The target was a DUF4251 domain-containing protein from Bacteroidota.

Target sequence: MKQFILVFLVLFAIKTQAQQDSPEFRAKIRAMSAKMQKQQSKPQGKTIGKISYTVNGKTYTETKEVSTVIINGQIGDIANDRHNVSIGDGTPHSFKVGQAYPCKSLTLMVDGLQYSRRSKDNVATITYYDGKTVKGKFSGTVYNEKTKKTLSVSGTFETNNVTVL

Starting minibinder sequence: SESEDRALAIYISASLRLEPDMDLEELTKRFRKVLKIAKRVKNPKVKKVLKKFLRSFVRRGLRAKLELAEDDPELVEEIREAAEYWEGKLE

This is the structural model for those sequences.
């Protein structure tokens, strides 16, 4: 029963893909990709918080919808829809100001492309927290599969958009 | 309970991280697994935070694949199917 359904779906997907691989369909995907890239290169949403980083002497700044959460004393990622800086490796712990943590997830926009974690040696540190505002720093390497380039980055973050649960 | 809901949110937050070389099938599997767990959350404040986590993960994961798709027709179709599924589940 399930085997026939799976085989039918695979055959249908192959047939549909071949029939829909047309200039019009590819144009739709290119339009979607361009829309996503355009949103990445222009600030979207309210100006809240900041992630600033340097790559090869050039400084990049993101100021839109940068926020975090604190859940049971554990700080979540400093993030928006385009950027992400994690504090720690995902194991439960209360954070300490001044302590360096593994930065397991690091996602940054560089020249319209999304670069993500390359090394397990990436680090992030909360340098300030007063119950309302979080500030900190990070450093490491990021990578993009399209360009095949690994970039060294260092930067800072701050936000007063902190949800405590 | 509220304590359980917060523990689930921590687990989900840690599970929704991009890794190098994660393909679209793995992204979708991780999203589907996390969505099942997120549906167990009852506290509306926690649920709102989880929706933000899930939405951001989908957007960053999809963006990573769209960058690669210009030259790969099979990936283009997979992205279309995944995007339709993910957006339908995030509404």
């Amino acid at each position: 029963m399930k085997q026939f359904i799976l085989v039918f779906l695979v055959l249908f997907a192959i047939k549909t893909q071949a029939q829909q691989d047309s200039p019009e369909f590819r144009a739709k995907i290119r339009a979607m990709s361009a829309k996503m890239q355009k949103q990445q290169s222009k600030p979207q949403g309210k100006t809240i918080g900041k992630i600033s980083y340097t790559v090869n002497g050039k400084t990049y700044t993101e100021t839109k919808e940068v926020s975090t959460v604190i859940i049971n004393g554990q700080i979540g990622d400093i993030a928006n829809d385009r950027h992400n800086v994690s504090i720690g490796d995902g194991t439960p712990h209360s954070f300490k100001v001044g302590q360096a943590y593994p930065c397991k997830s690091l996602t940054l926009m560089v020249d319209g492309l999304q670069y993500s974690r390359r090394s397990k040696d990436n680090v992030a540190t909360i340098t300030y927290y007063d119950g309302k505002t979080v500030k900190g720093k990070f450093s490491g390497t990021v990578y993009n599969e399209k360009t095949k380039k690994t970039l060294s980055v260092s930067g800072t973050f701050e936000t007063n958009n902190v949800t405590v649960l | 309970s509220e304590s359980e809901d917060r523990a689930l949110a921590i687990y989900i937050s840690a599970s929704l991280r991009l890794e190098p070389d994660m393909d679209l099938e793995e992204l979708t599997k991780r999203f589907r697994k996390v969505l099942k767990i997120a549906k167990r959350v009852k506290n509306p404040k926690v649920k709102k935070v989880l929706k933000k986590f899930l939405r951001s993960f989908v957007r960053r994961g999809l963006r990573a694949k769209l960058e690669l798709a210009e030259d790969d027709p099979e990936l283009v179709e997979e992205i279309r199917e995944a995007a339709e599924y993910w957006e339908g589940k995030l509404e």

Every structure and every judgment of binding here came from prediction, and none was measured.

The first mutant combined the binder swaps E2Q and I12K. In the prediction it looked like a far worse binder than the parent sequence, meaning the best design so far, and it was dropped. Neither E2 nor I12 had made steady contact with the target, and the mutant could not be placed reliably, so contacts did not explain the loss. One possibility was that a charged lysine in place of a hydrophobic isoleucine unsettled the binder's first helix.

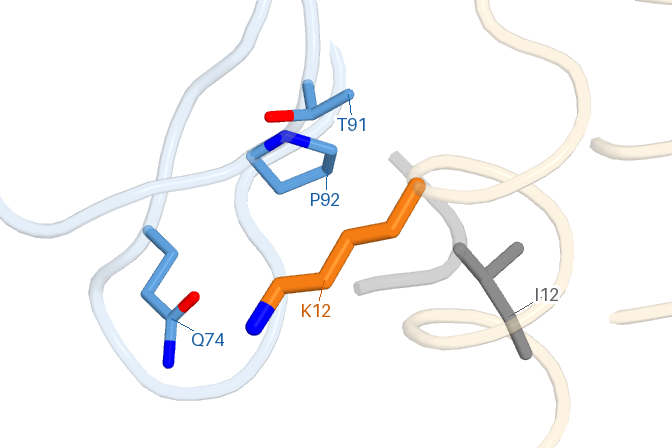
The I12K swap is shown near target Q74, T91 and P92, with the old side chain gray, the new one orange and target residues blue. Only one of the repeated predictions is pictured each time, with dashes for its possible hydrogen bonds; the text follows the consensus of the predictions, so the two can differ.

The second mutant carried S13Y and R17Y, and its predicted binding was improved. In helix 1, the small S13 had lacked a steady partner, whereas Y13 reached target I71 and G76. In the following loop, R17 had formed a salt bridge with target D77 and rested against S105. Y17 gave up that bridge and lay against target K104, S105 and R117 as the binder shifted. The rings probably added useful packing, and a neutral tyrosine may have suited those basic neighbours better than arginine. Both swaps entered the parent sequence, their separate contributions unknown.

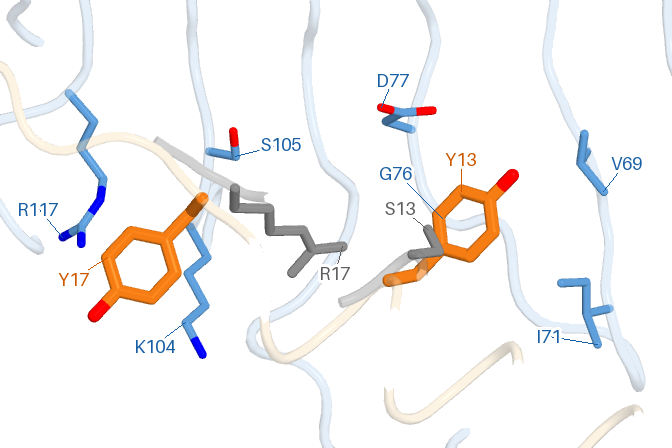
S13Y and R17Y are shown with target V69, I71, G76, D77, K104, S105 and R117.

With I10E and E91D, computed binding trailed that of the parent sequence. Binder I10, in helix 1, had packed against target I71 and N72, but glutamate only grazed that area, and the pose moved. Position 91, at the binder's end, had no steady contact in either form. The likelier cause was the replacement of hydrophobic packing with a charge that prefers water. Neither swap was kept.

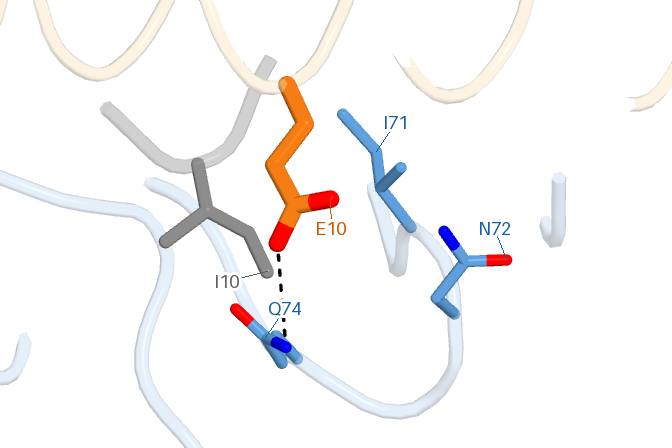
I10E is shown beside target I71, N72 and Q74.

Next came D23T and E67Q, which, put simply, were predicted to make the binder stick more tightly. Loop position 23 had no steady partner before or after. In helix 3, Q67 preserved the glutamate's packing against target L113 and Q114 and its hydrogen bond to the Q114 backbone. It lost a hydrogen bond to target N144, but added packing against Q37 and bonded through its own backbone to K146. The shifted pose also paired binder K65 with target E145 in a salt bridge. An amide of the same length may have fitted better than a carboxylate near that acidic residue, although D23T could have contributed. Both swaps were carried forward.

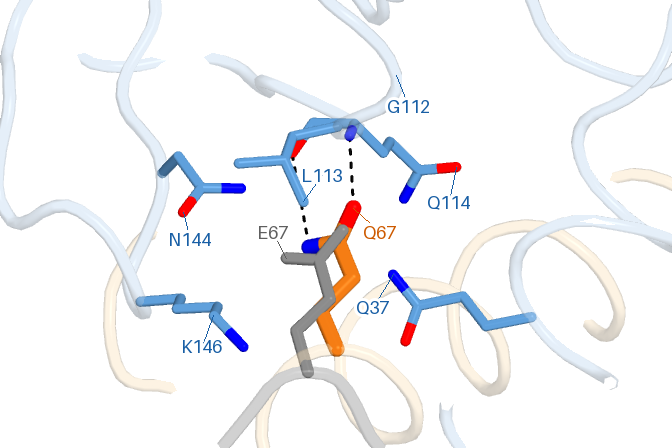
E67Q is shown among target Q37, G112, L113, Q114, N144 and K146.

The R6D and R59L mutant looked like a far worse binder in the model than the new parent sequence, and was rejected. R6, in helix 1, had lain against target I71, N72 and L165, and the short aspartate held none of them. In helix 3, L59 found packing against target S33, M36, Q37 and D81, but could not reproduce the arginine's salt bridge to D81. The new packing apparently failed to make up for what the arginines had supplied.

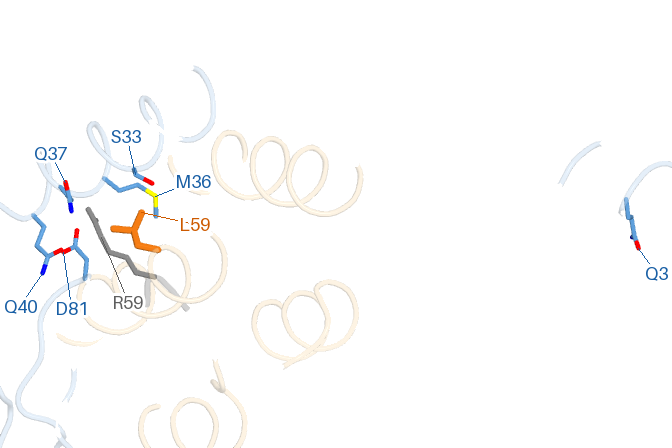
R59L is shown with target Q3, S33, M36, Q37, Q40 and D81.

When R6D was paired with D5T instead, predicted binding was impaired, and the parent sequence stood. Binder position 5 had no steady contact either way, while D6 again lost the patch around target I71, and the binder adopted a different pose. Because binder R59 was intact this time, the result strengthened the suspicion that aspartate at position 6 was costly.

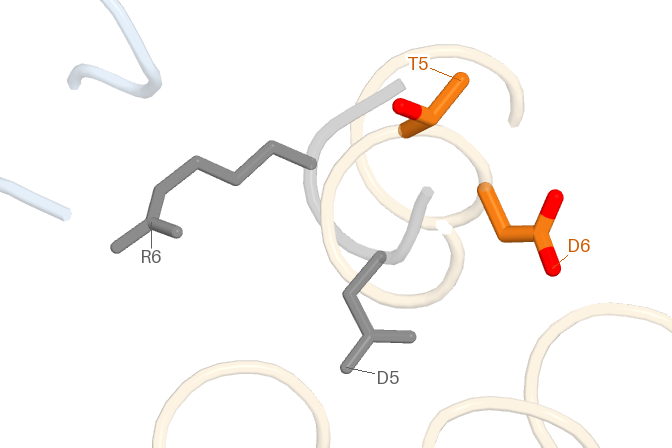
D5T and R6D are shown with the old binder laid onto the new pose and no target residue close enough to draw.

Modelled binding by the D5T and L16D mutant fell short of the parent sequence, so it too was discarded. Binder L16, in the loop after helix 1, had only brushed target S105, and neither new residue made steady contact. Elsewhere, binder R6 lost target L165 and binder I10 lost target G90. The effect may therefore have been indirect, through the seating of helix 1.

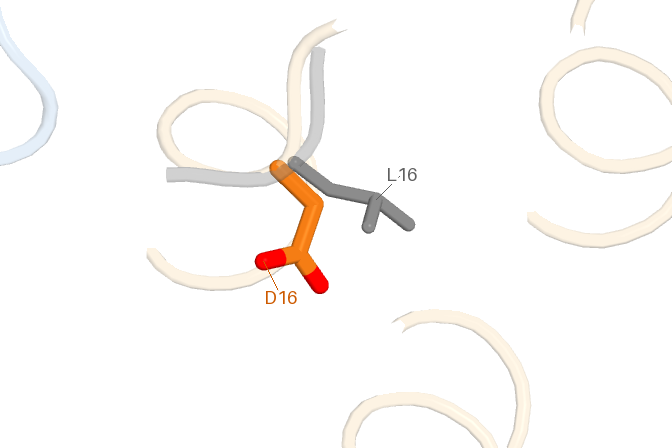
L16D is shown with no target residue near enough to draw.

Together, A9Q and S56G were expected to make the binder hold the target less tightly, and were not adopted. Binder A9 had lightly touched target I71, which Q9 did not, while position 56 stayed in marginal contact around target N80. The pose shifted, and binder R6 came away from target I71, N72 and L165. Glycine tends to destabilize helices and may have loosened helix 3, but the small local changes did not settle the cause.

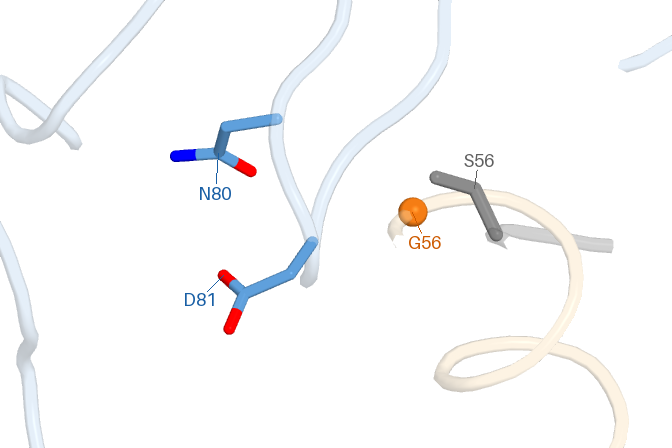
S56G is shown next to target N80 and D81.

The mutant bearing L62G and E74S looked, by prediction, like a much poorer binder than the parent sequence, and was set aside. L62 in helix 3 had packed against target F4, whereas E74 in helix 4 had no steady partner. No reliable pose emerged, so there were no new contacts to read. Glycine plausibly cost both a hydrophobic contact and some helix stability.

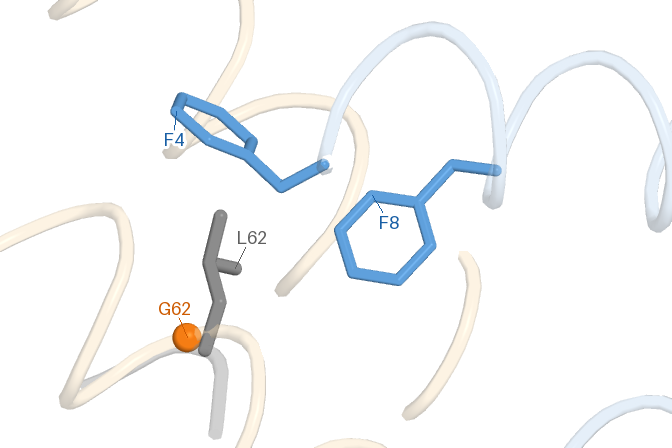
L62G is shown near target F4 and F8, with the mutant laid onto the earlier design's pose.

With A69K and E74D, computed binding was weakened, and the parent sequence was retained. A69 in helix 3 had grazed target S33, while K69 lay against target L113 in a different binding pose. Binder position 74 still made no steady contact. The long lysine may have been hard to accommodate in the old arrangement, so its new contact was not necessarily a gain.

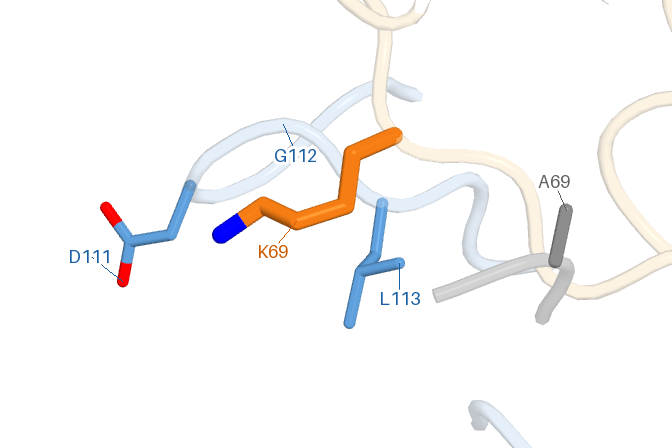
A69K is shown near target D111, G112 and L113, with the old binder laid onto the new pose.

Predicted binding by the R6L and Y13L mutant lagged far behind that of the parent sequence, and neither swap survived. Binder R6 had covered target I71, N72 and L165, and binder Y13 had rested on target G76 and D77. Neither leucine found a steady contact, and the binder docked differently. Hydrophobicity alone seemed insufficient on this face of helix 1, perhaps because leucine lacks the reach of arginine and the broad ring of tyrosine.

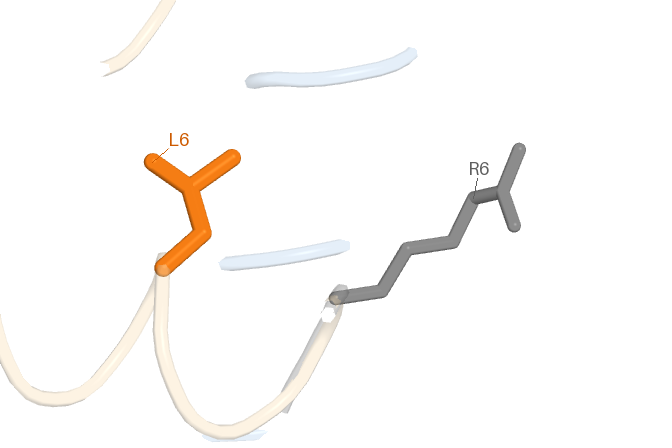
R6L is shown with the old binder laid onto the new pose and no target residue within drawing range.

Y17R, which restored the starting residue, came with E87D, and the pair was predicted to loosen the binder's hold. R17 still met target K104 and S105 but not R117, and binder Y13 slipped off target D77. Position 87 in helix 4 only skimmed the target in either form. The result fitted the idea that a positive side chain was less welcome than tyrosine beside target K104 and R117, without isolating that effect. The mutant was dropped.

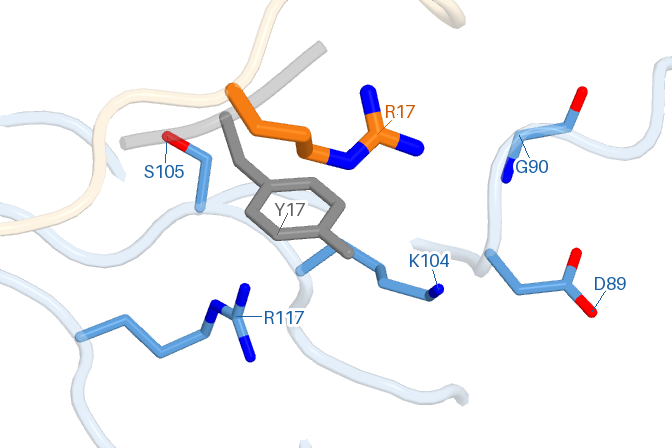
Y17R is shown with target D89, G90, K104, S105 and R117.

The V49I and Q67N mutant appeared in the model to be a far worse binder than the parent sequence, which stayed in place. In helix 3, I49 kept the valine's contacts with target V69 and L165 and added T163. N67 retained the hydrogen bond to the target Q114 backbone, but lost the packing against Q37, L113 and Q114 and the bond to K146. Asparagine has the same amide on a chain one carbon shorter, which suggested that reach mattered here, though V49I could have shared the blame.

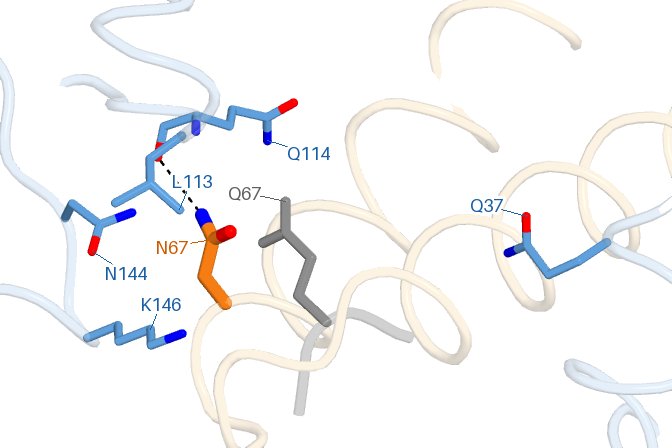
Q67N is shown among target Q37, L113, Q114, N144 and K146.

For L68F with I79L, modelled binding was impaired, and both swaps were left behind. F68 in helix 3 lay against target E145 and K146, just as leucine had. In helix 4, L79 made a faint contact with target M36, where isoleucine had no steady partner. As the pose shifted, binder Y13 lost target D77 and binder Y17 lost target S105. The larger ring won no new partner and may have displaced useful packing elsewhere.

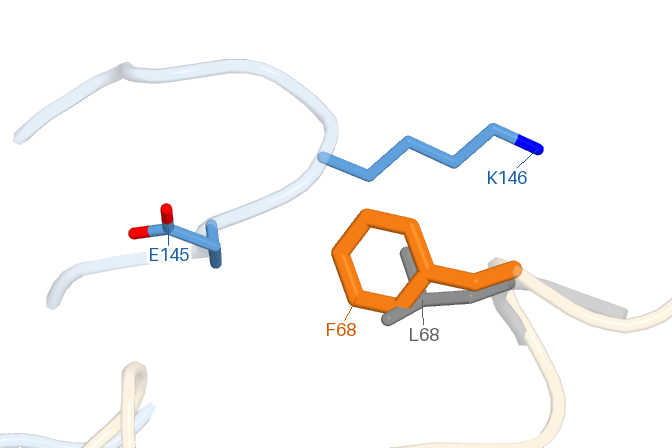
L68F is shown against target E145 and K146.

With I10F and V49F, predicted binding trailed that of the parent sequence, and the mutant was passed over. F10 kept the isoleucine's contacts with target I71, Q74 and G90 and extended to T91 and P92. F49 met target V69 and L165, as valine had. However, the binder shifted, its R6 lost target I71, and its Q67 lost the hydrogen bond to target K146. Extra bulk at these sites may have compromised the fit of the wider interface.

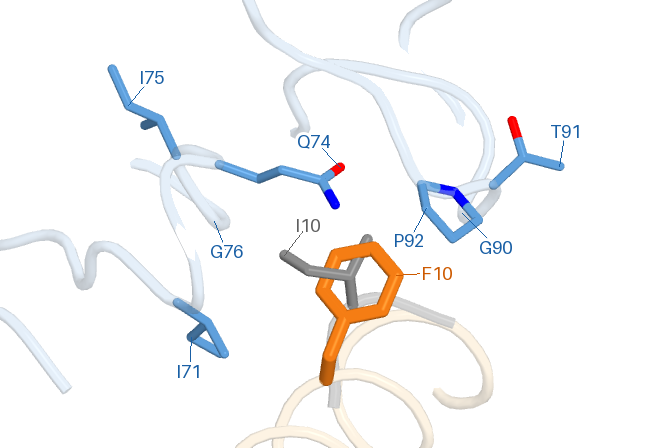
I10F is shown with target I71, Q74, I75, G76, G90, T91 and P92.

The swaps R6Y and I79F were computed to make the binder stick less tightly, and were not retained. Y6 touched the same target residues as arginine, namely I71, N72 and L165. F79 reached target I14 and I29 from a position that had lacked steady contact. These contacts did not explain the decline, though the pose did shift.

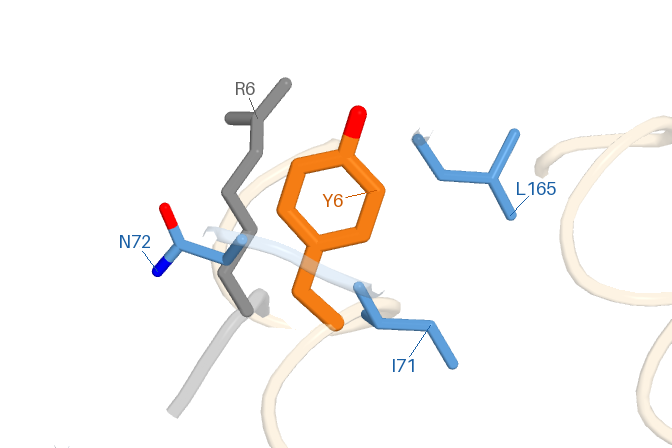
R6Y is shown beside target I71, N72 and L165.

The Y17D and E84A mutant looked like a worse binder in the prediction than the parent sequence, and was rejected. D17 still touched target K104 and formed a salt bridge with R117, but lacked the tyrosine's packing against S105 and R117. Binder position 84, in helix 4, had no steady contact before or after. A complementary charge apparently did not replace the ring's broad surface.

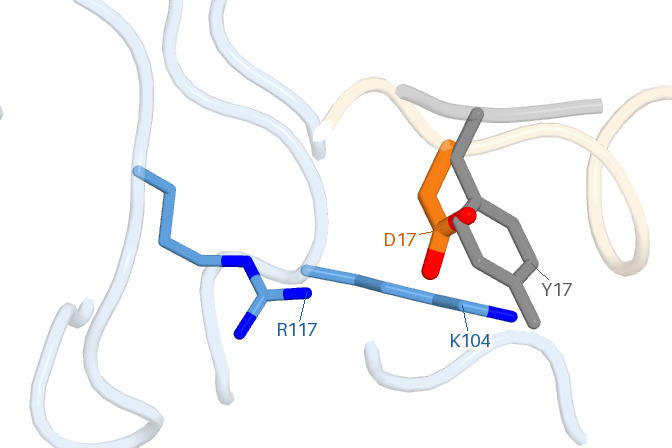
Y17D is shown near target K104 and R117, with the old binder laid onto the new pose.

The best design overall was the fourth mutant, which carried S13Y, R17Y, D23T and E67Q. It was predicted to bind far better than the starting design, with a confidently modelled interface.

Final sequence: SESEDRALAIYIYASLYLEPDMTLEELTKRFRKVLKIAKRVKNPKVKKVLKKFLRSFVRRGLRAKLQLAEDDPELVEEIREAAEYWEGKLE

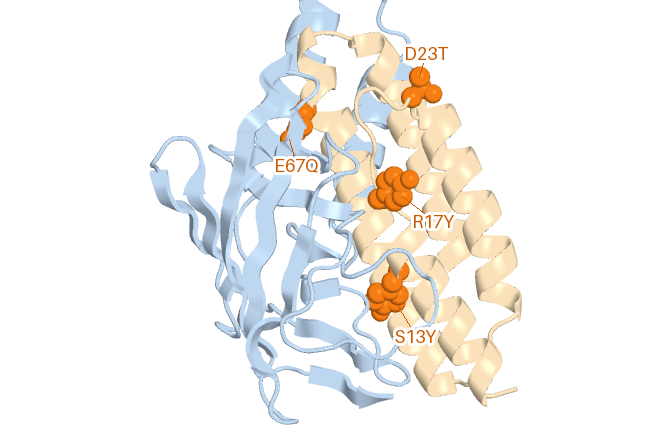
The whole final complex is shown with the target pale blue, the binder pale orange and the side chains that differ from the start as orange spheres.

Taken together, the predictions favored an interface carried mainly by binder helix 1, the following loop and helix 3. Because swaps came in pairs, the preferences at single positions remained inferences. In helix 1 they favored a long arginine at position 6 across target I71, N72 and L165, a moderately sized hydrophobic isoleucine at 10 against target I71, Q74 and G90, and tyrosine at 13 over target G76 and D77. At loop position 17, beside target K104, S105 and R117, designs with a neutral aromatic ring fared better than those with either charge.

In helix 3 the predictions favored glutamine at 67, uncharged and long enough to pack against target L113 and Q114 while hydrogen bonding to the Q114 backbone. The best design also kept a compact valine at 49 against target V69 and L165, leucine at 62 against target F4, and leucine at 68 against target E145 and K146. Binder R59, K65 and E70 formed salt bridges with target D81, E145 and K146, respectively, and binder R60 and R63 engaged target Q114, although of these charged residues only R59 was varied.

The predictions disfavored designs with acidic residues at binder positions 6, 10, 16 or 17, lysine at 12 or 69, glycine within helix 3, or shorter side chains at 6, 13 or 67. Designs with phenylalanine at 10, 49, 68 or 79 also fell behind. A new contact was no assurance of better predicted binding, particularly when established contacts were lost elsewhere.